The starting design is a nanobody that sits against the helices of its target, a DUF1844 domain-containing protein from the FCB group.

Target: MAEETLSNEQQTELLFMQLVMMFQGMAMQQLGKVMNPMTQKVERDLGQAKNFIDLLSMLEAKTKGNLTDNEEKLLQQSLFDLRMNYVDEMKKADSPEESSESAENAEPKAPADTEETTESETTEGEDSAS

Starting nanobody: QVQLVESGGGLVQAGGSLRLSCAASGSIKRVYIMGWYRQAPGKQREVVATSNSRGLTKYADSVKGRFTISRDNDKNTVDLQMNNLKPEDTADYYCRALIESRFGEWGSYWGQGTQVTVSS

Structure prediction before any mutation:
Amino acid sequence: MAEETLSNEQQTELLFMQLVMMFQGMAMQQLGKVMNPMTQKVERDLGQAKNFIDLLSMLEAKTKGNLTDNEEKLLQQSLFDLRMNYVDEMKKADSPEESSESAENAEPKAPADTEETTESETTEGEDSAS
Amino acid sequence: QVQLVESGGGLVQAGGSLRLSCAASGSIKRVYIMGWYRQAPGKQREVVATSNSRGLTKYADSVKGRFTISRDNDKNTVDLQMNNLKPEDTADYYCRALIESRFGEWGSYWGQGTQVTVSS
């Protein structure tokens, strides 16, 4: 059938989105959120996680004004989630917990990211354009 | 060093409206995400609405259709327009921002909070 063949633009869109998903996955591995399937271990290296997020940030900058709506949506959602996760993991590193001054009780008005579990309730109303 | 300054809280009748505002200042290279969180007495802090710099917005289910977050990237401000307020919206509201410093370090910052009280 005629629609079984992707256009060059559709194929390029798919490849771009695959690239974004690959870097997102690598960043998530280094955030300690995903097991490395080759080692069967959860790895965590926040410096490497930031490097993968910075690569996506570079991709955002170099592609500004040249992405399809689907590409833009995926990239922006990936960066949003990765940056929020990175800050949460940085906070764990600063408060290794182990019981000590875990909570930044100093600012009870500024809790230590107890809100990340609520991202599922903040579905966008699809005002994605603009 | 980064500072968030909130304004706009107060007492309002149910069904009324308030607009909260928050401005980030200091040594900022980029503000990636700004948002509003709230904490009612005896409850855990919860996210209300967040926005990135490219128009991606997220809302808690309890406020969809009533609250609108908007952001001014040039002023590093985020506003929360709260319409059709209910007594359940009574809480301390906190601005939060995820910011890249001039040296590429990322941090999460909070404002001091502003009280919103909705009387029935």
């Amino acid at each position: 059938m005629a629609e079984e063949t992707l256009s060059n633009e559709q194929q390029t869109e798919l490849l771009f989105m695959q690239l974004v998903m690959m870097f997102q996955g690598m960043a998530m591995q280094q955030l300690g959120k995903v097991m490395n399937p080759m080692t069967q271990k959860v790895e965590r290296d926040l410096g490497q996680a930031k490097n993968f997020i910075d690569l996506l940030s570079m991709l955002e900058a170099k592609t500004k004004g040249n992405l399809t709506d689907n590409e833009e949506k995926l990239l922006q959602q990936s960066l949003f989630d990765l940056r929020m996760n990175y800050v949460d993991e940085m906070k764990k590193a600063d408060s290794p917990e182990e019981s000590s001054e875990s909570a930044e009780n100093a600012e009870p008005k500024a809790p230590a990211d107890t809100e990340e579990t609520t991202e599922s309730e903040t579905t966008e109303g699809e005002d994605s354009a603009s | 060093q980064v500072q968030l300054v909130e304004s706009g809280g107060g007492l309002v009748q149910a069904g009324g409206s308030l607009r909260l505002s928050c401005a980030a200042s200091g040594s900022i290279k980029r503000v990636y995400i700004m948002g509003w969180y709230r904490q009612a007495p005896g409850k855990q802090r919860e996210v209300v609405a967040t926005s990135n710099s490219r128009g991606l917005t997220k809302y808690a289910d309890s406020v969809k259709g009533r609250f609108t977050i908007s952001r001014d990237n040039d002023k590093n401000t985020v506003d929360l327009q709260m319409n059709n307020l209910k007594p359940e919206d009574t809480a301390d509201y906190y601005c939060r921002a995820l910011i890249e410093s001039r040296f590429g370090e990322w941090g999460s910052y909070w404002g001091q909070g502003t009280q919103v009280t909705v009387s029935s």

Residues are numbered sequentially along each chain, not by an antibody scheme. Binder I33, T50, L56 and K58 surround target F80, while binder Y32, L98 and W106 lie against target R83. Binder R54, K58 and R96 form salt bridges. All structures and binding outcomes here are computed predictions, with nothing measured. Each step makes substitutions in the parent sequence, the best binder design so far.

## Step 1: Position 54

Is predicted binding worse or better with R54→G?

Result: Far worse. In CDR2, R54 forms salt bridges with target E60 and E72 and rests against Q76. Glycine has neither the reach nor the charge for this, which may explain why the variant has no reliable pose.

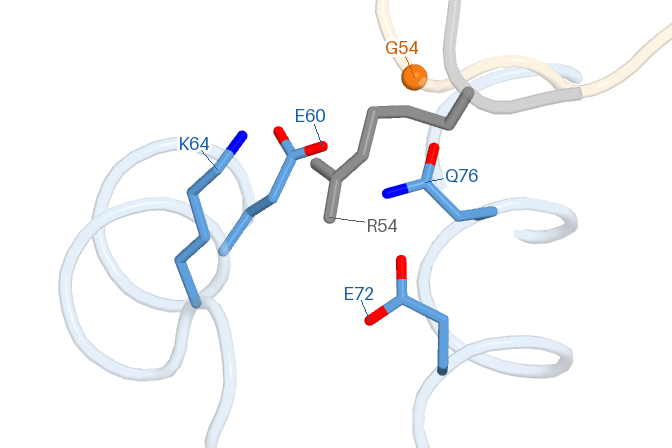
R54→G near target E60, E72 and Q76, with the old side chain in gray, the new in orange and target residues in blue. The close-ups each come from a single predicted structure, whose polar contacts are dashed; the discussion ignores those that don't recur across predictions.

## Step 2: Position 32

How does Y32→S look for binding?

Result: Poor; predicted binding deteriorates sharply. The CDR1 tyrosine lies against target R83, and with serine the binder cannot be placed confidently. Serine probably offers too little surface to cover arginine's long side chain.

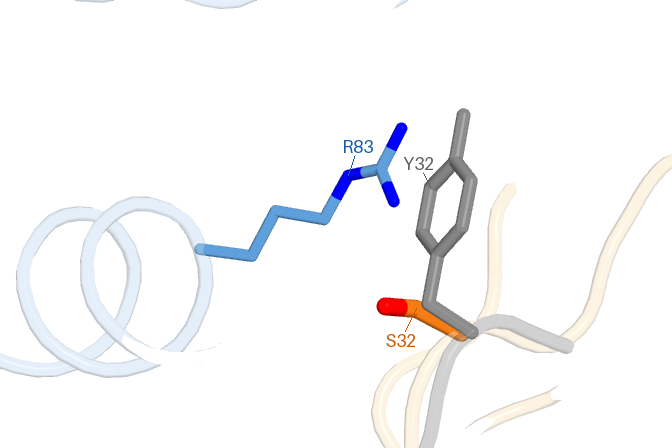
Y32→S beside target R83, overlaid on the parent's pose.

## Step 3: Position 106

Does the W106→I substitution tend to improve or spoil binding?

Result: It improves predicted binding, and this variant becomes the parent sequence. The CDR3 tryptophan contacts target K50, I53, R83 and Y86, whereas isoleucine only grazes K50 and V87. Those lighter contacts do not explain the gain, though the smaller side chain may permit the different pose that the binder adopts.

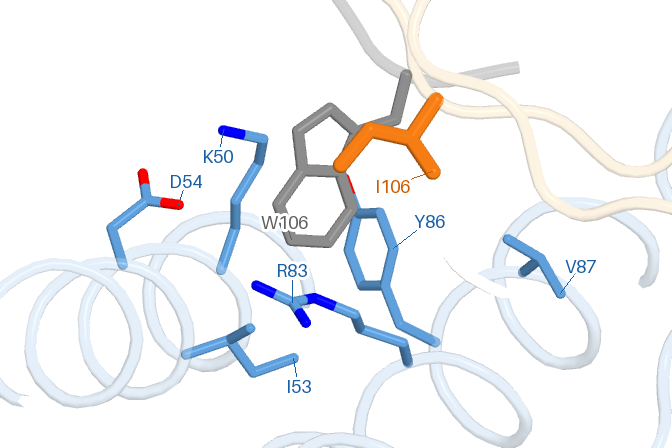
W106→I among target K50, I53, R83, Y86 and V87.

## Step 4: Three lysines

Do Y32→K, R54→K and L98→K bring about stronger binding than that of the parent sequence?

Result: No, predicted binding weakens greatly, and no dependable pose emerges. In the parent, Y32 meets target R83, and L98 in CDR3 covers target R83, M84 and V87. Lysines there could repel that arginine, while K54 may reach the target's glutamates less well. Their separate effects are unknown.

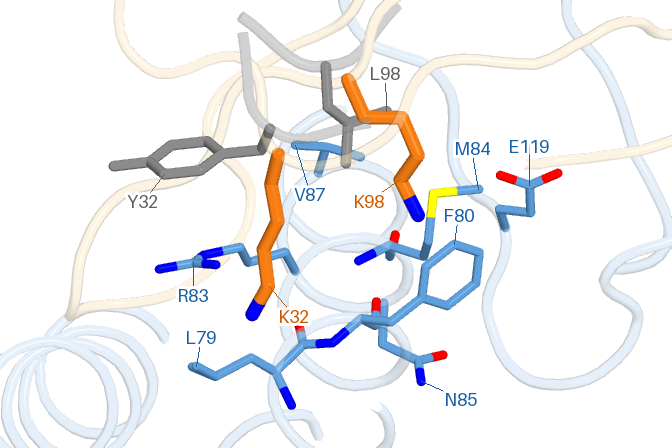
L98→K and Y32→K near target F80, R83, M84 and V87, overlaid on the parent's pose.

## Step 5: Positions 32, 56 and 108

Claim: the variant with Y32→L, L56→Y and S108→F is a better binder than the parent sequence. Agree or disagree?

Result: Disagree; it is predicted to bind far worse, and its placement is uncertain. The parent has Y32 against target R83, L56 across target Q76, Q77 and F80, and S108 against target V87. Phenylalanine may be too large for the serine's place in CDR3, but this step does not isolate it.

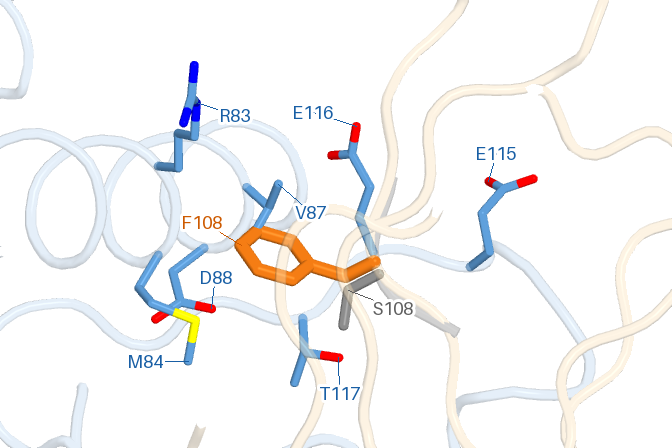
S108→F near target M84, V87 and D88, overlaid on the parent's pose.

## Step 6: Positions 33, 56, 107 and 108

Is binding worse or better with I33→L, L56→S, G107→W and S108→T?

Result: Far worse in the prediction, with no trustworthy pose. Binder I33 and L56 both meet target F80, so reshaping one and shrinking the other may loosen their hold. Binder G107 and S108 lie by target V87, where added bulk may not fit.

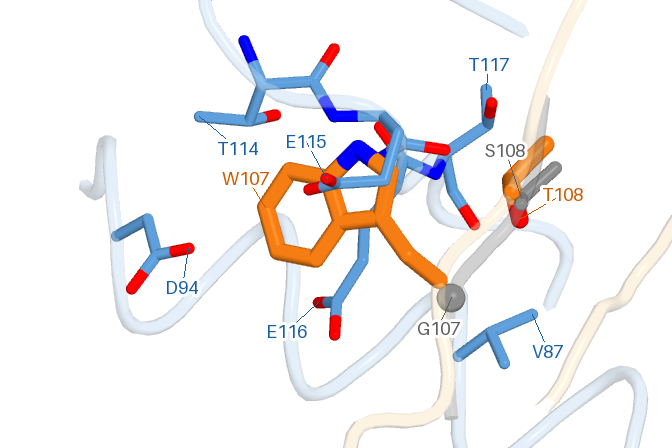
G107→W and S108→T near target V87, overlaid on the parent's pose.

## Step 7: Position 33

How does I33→W look for binding?

Result: Poor; modelled binding deteriorates. This CDR1 isoleucine touches target F80 and M84, while tryptophan keeps only F80. As the pose shifts, binder T50 loses target F80, and binder R54 trades target Q76 for new contacts with E60. The large ring seems to displace its neighbours.

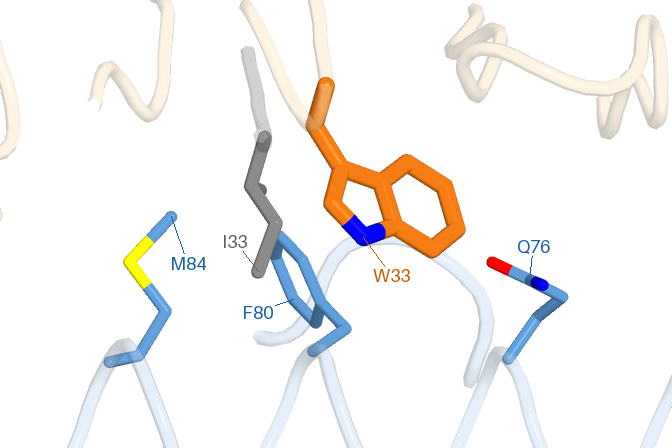
I33→W with target Q76, F80 and M84.

## Step 8: Positions 56, 98, 108 and 109

Do L56→H, L98→R, S108→W and Y109→Q together tend to improve or spoil binding?

Result: They spoil predicted binding badly, leaving the pose unresolved. Two leucines that cover the target's F80, M84 and V87 become polar or charged, and R98 could repel target R83. Tryptophan may crowd target V87, and the Y109 ring that meets target E115 is gone. Any of these could contribute.

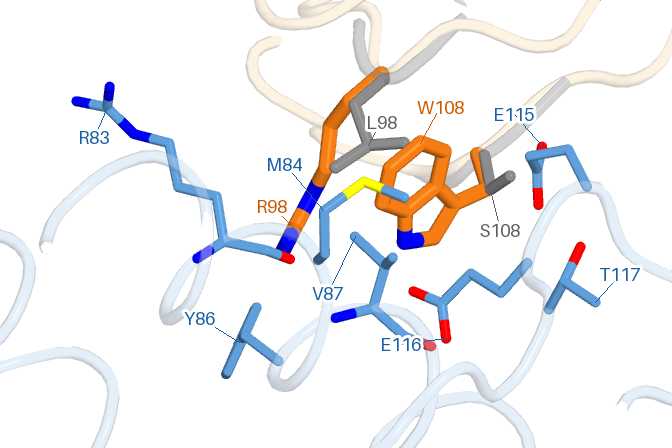
S108→W and L98→R near target R83, M84 and V87, overlaid on the parent's pose.

## Step 9: Positions 32, 56 and 107

Do Y32→L, L56→Y and G107→D bring about stronger binding than that of the parent sequence?

Result: Yes, stronger binding is predicted, and all three carry forward. In a different pose, L32 still meets target R83, and Y56 still spans target Q76, Q77 and F80. Where glycine merely brushes target V87, D107 forms a salt bridge with target K91, a plausible but unproven source of the gain. Step 5 shares the first two substitutions, which casts suspicion on its S108→F.

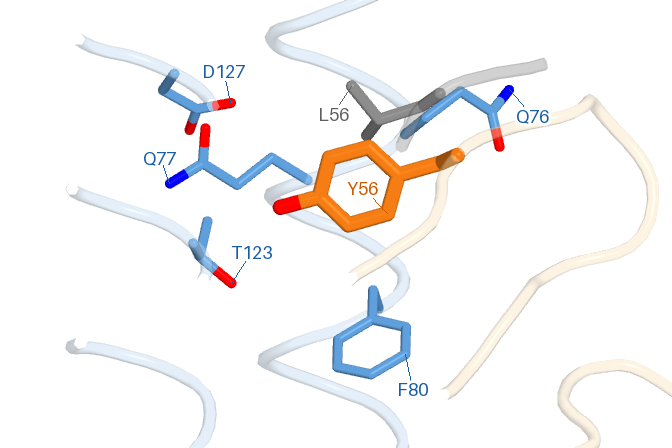
L56→Y with target Q76, Q77 and F80.

## Step 10: Positions 32, 50 and 59

Claim: the variant with L32→E, T50→E and Y59→F is a better binder than the parent sequence. Agree or disagree?

Result: Disagree; it is expected to bind worse. E32 gains a salt bridge with target R83, but E50 in CDR2 puts a charge against the target F80 ring, probably a poor exchange for threonine. Position 59 goes from skimming target T122 to resting on E124. The pose also shifts, and binder I106 loses target K50.

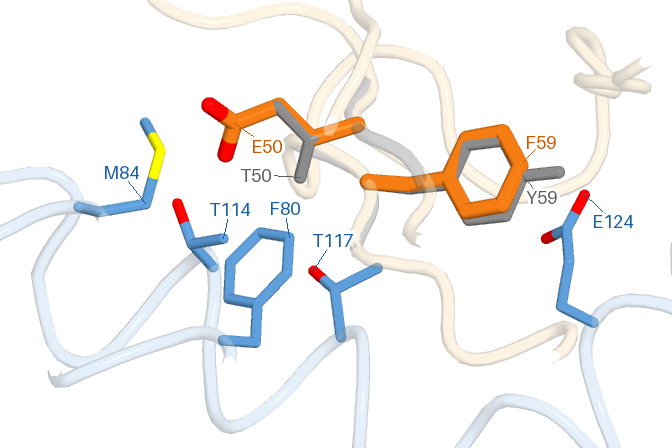
Y59→F and T50→E near target F80, M84 and E124, with the parent overlaid on the new pose.

## Step 11: Positions 32, 56, 58 and 98

Is binding worse or better with L32→F, Y56→L, K58→R and L98→I?

Result: Better, as computed, making this the new parent sequence. F32 returns an aromatic ring to target R83, and the restored L56 covers target Q77 and F80. R58 in CDR2 keeps lysine's contact with target F80 and its salt bridge with D81. I98 holds target M84 and V87 but leaves R83. These similar contacts, in a shifted pose, single out no cause for the gain.

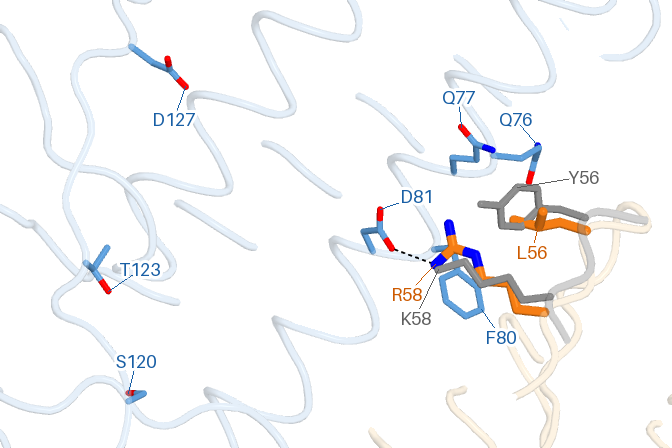
K58→R and Y56→L with target Q76, Q77, F80 and D81.

## Step 12: Two glutamines and a methionine

How do F32→Q, L56→Q and D107→M look for binding?

Result: Poor; predicted binding deteriorates greatly. Both glutamines keep the old contacts and add hydrogen bonds, Q32 to target R83 and Q56 to the backbone of target K73 and Q77. However, the pose shifts and binder N52 loses its hydrogen bond to target Q76. Position 107 only grazes target V87, before and after. The new bonds apparently fail to make up for the lost nonpolar surface.

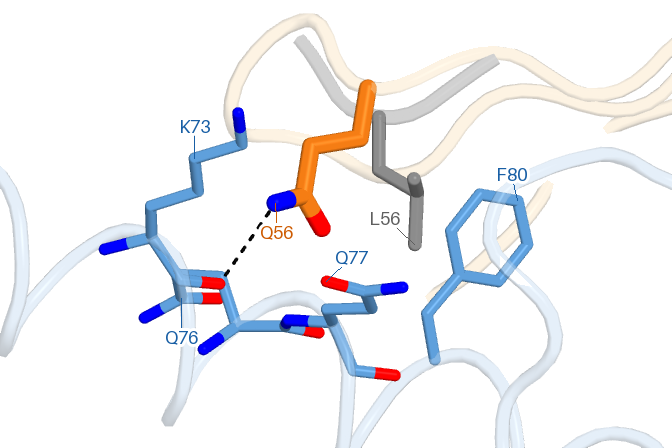
L56→Q near target K73, Q76, Q77 and F80, with the parent overlaid on the new pose.

## Step 13: Position 108

Does the S108→A substitution tend to improve or spoil binding?

Result: It seems to do neither in the prediction, so the parent keeps serine. Both residues sit against target V87, although the pose differs. The hydroxyl appears dispensable, and small size may matter more.

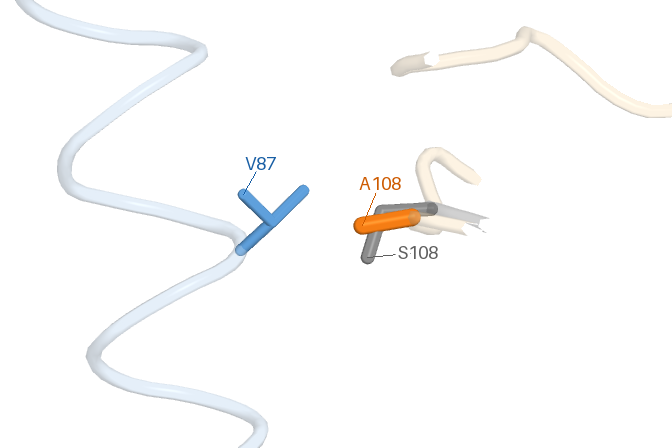
S108→A beside target V87.

## Step 14: Position 96

Does R96→G bring about stronger binding than that of the parent sequence?

Result: No, modelled binding weakens. R96 in CDR3 forms a salt bridge with target D88, whereas glycine makes no lasting contact and the pose shifts. The charge pair probably helps anchor this loop.

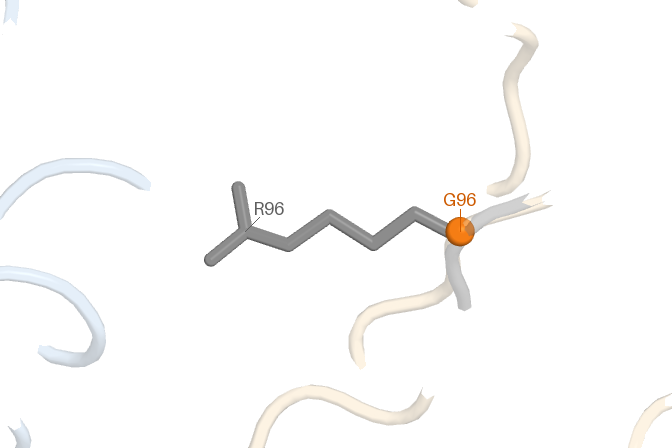
R96→G, with the parent overlaid on the new pose.

## Step 15: Positions 30, 32, 56 and 58

Claim: the variant with R30→H, F32→Q, L56→M and R58→V is a better binder than the parent sequence. Agree or disagree?

Result: Disagree; predicted binding is far worse, with no convincing pose. Replacing R30 in CDR1 might ease repulsion from nearby target R83. However, glutamine removes the ring beside that arginine, methionine alters the fit on target Q77 and F80, and valine cannot form a salt bridge with target D81. The blame cannot be apportioned.

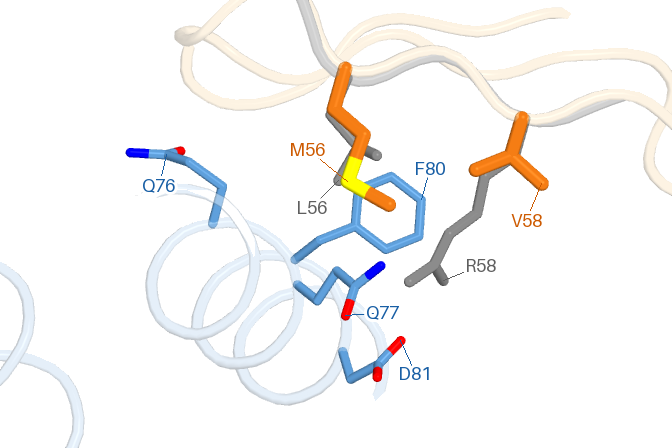
R58→V and L56→M near target Q77, F80 and D81, overlaid on the parent's pose.

## Step 16: Positions 30, 32 and 58

Is binding worse or better with R30→Y, F32→W and R58→K?

Result: Worse, as predicted, so the parent sequence stays. Y30 removes a positive charge near target R83 but finds no steady partner. W32 still lies against target R83, and K58 retains target F80 and D81 while adding T123. The pose shifts, but the contacts offer no clear explanation for the decline.

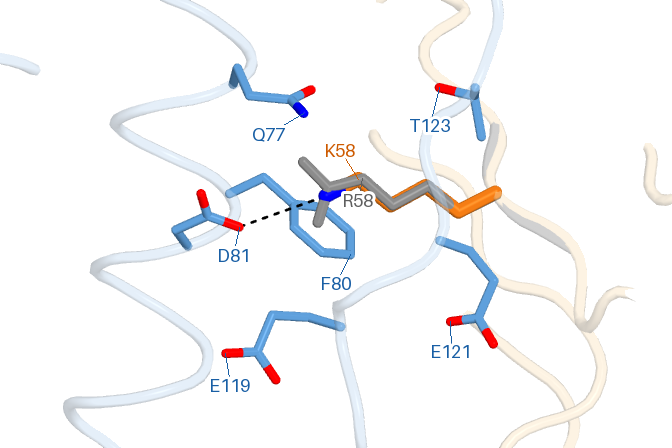
R58→K near target F80, D81 and T123, with the parent overlaid on the new pose.

## What the predictions favor

The best design overall comes from step 11 and is predicted to bind far better than the start, with a confidently modelled interface. It carries Y32→F, K58→R, L98→I, W106→I and G107→D.

Final nanobody: QVQLVESGGGLVQAGGSLRLSCAASGSIKRVFIMGWYRQAPGKQREVVATSNSRGLTRYADSVKGRFTISRDNDKNTVDLQMNNLKPEDTADYYCRAIIESRFGEIDSYWGQGTQVTVSS

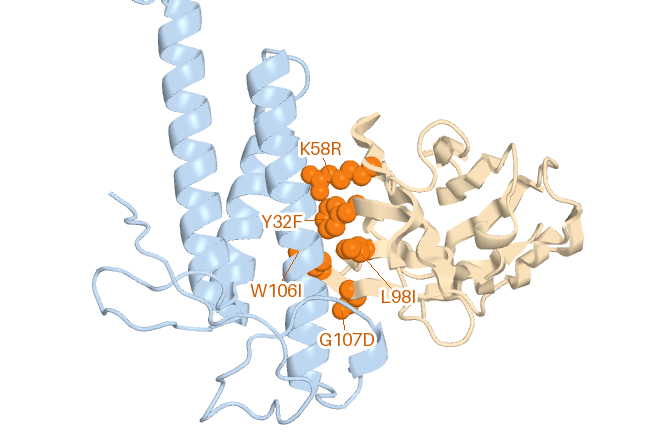
The final complex, with the target in pale blue, the binder in pale orange and side chains that differ from the start as orange spheres.

The predictions favor moderately sized nonpolar side chains over the target's F80, M84 and V87, supplied here by binder I33, L56 and I98, with tyrosine also tolerated at 56. Against target R83, they favor phenylalanine, tyrosine or leucine at binder position 32. In CDR3, isoleucine is preferred to tryptophan at 106, and serine or alanine suits 108.

Around that core, they favor positive charges facing acidic residues: binder R54, R58 and R96 pair with target E72, D81 and D88, respectively. Binder N52 adds a hydrogen bond to target Q76.

Single substitutions argue against glycine at binder position 54 or 96, serine at 32 and tryptophan at 33. Combined substitutions suggest, less firmly, avoiding bulk at 108, charge at 50 or 98, and strongly polar residues at 32 or 56, even when they add a hydrogen bond or salt bridge.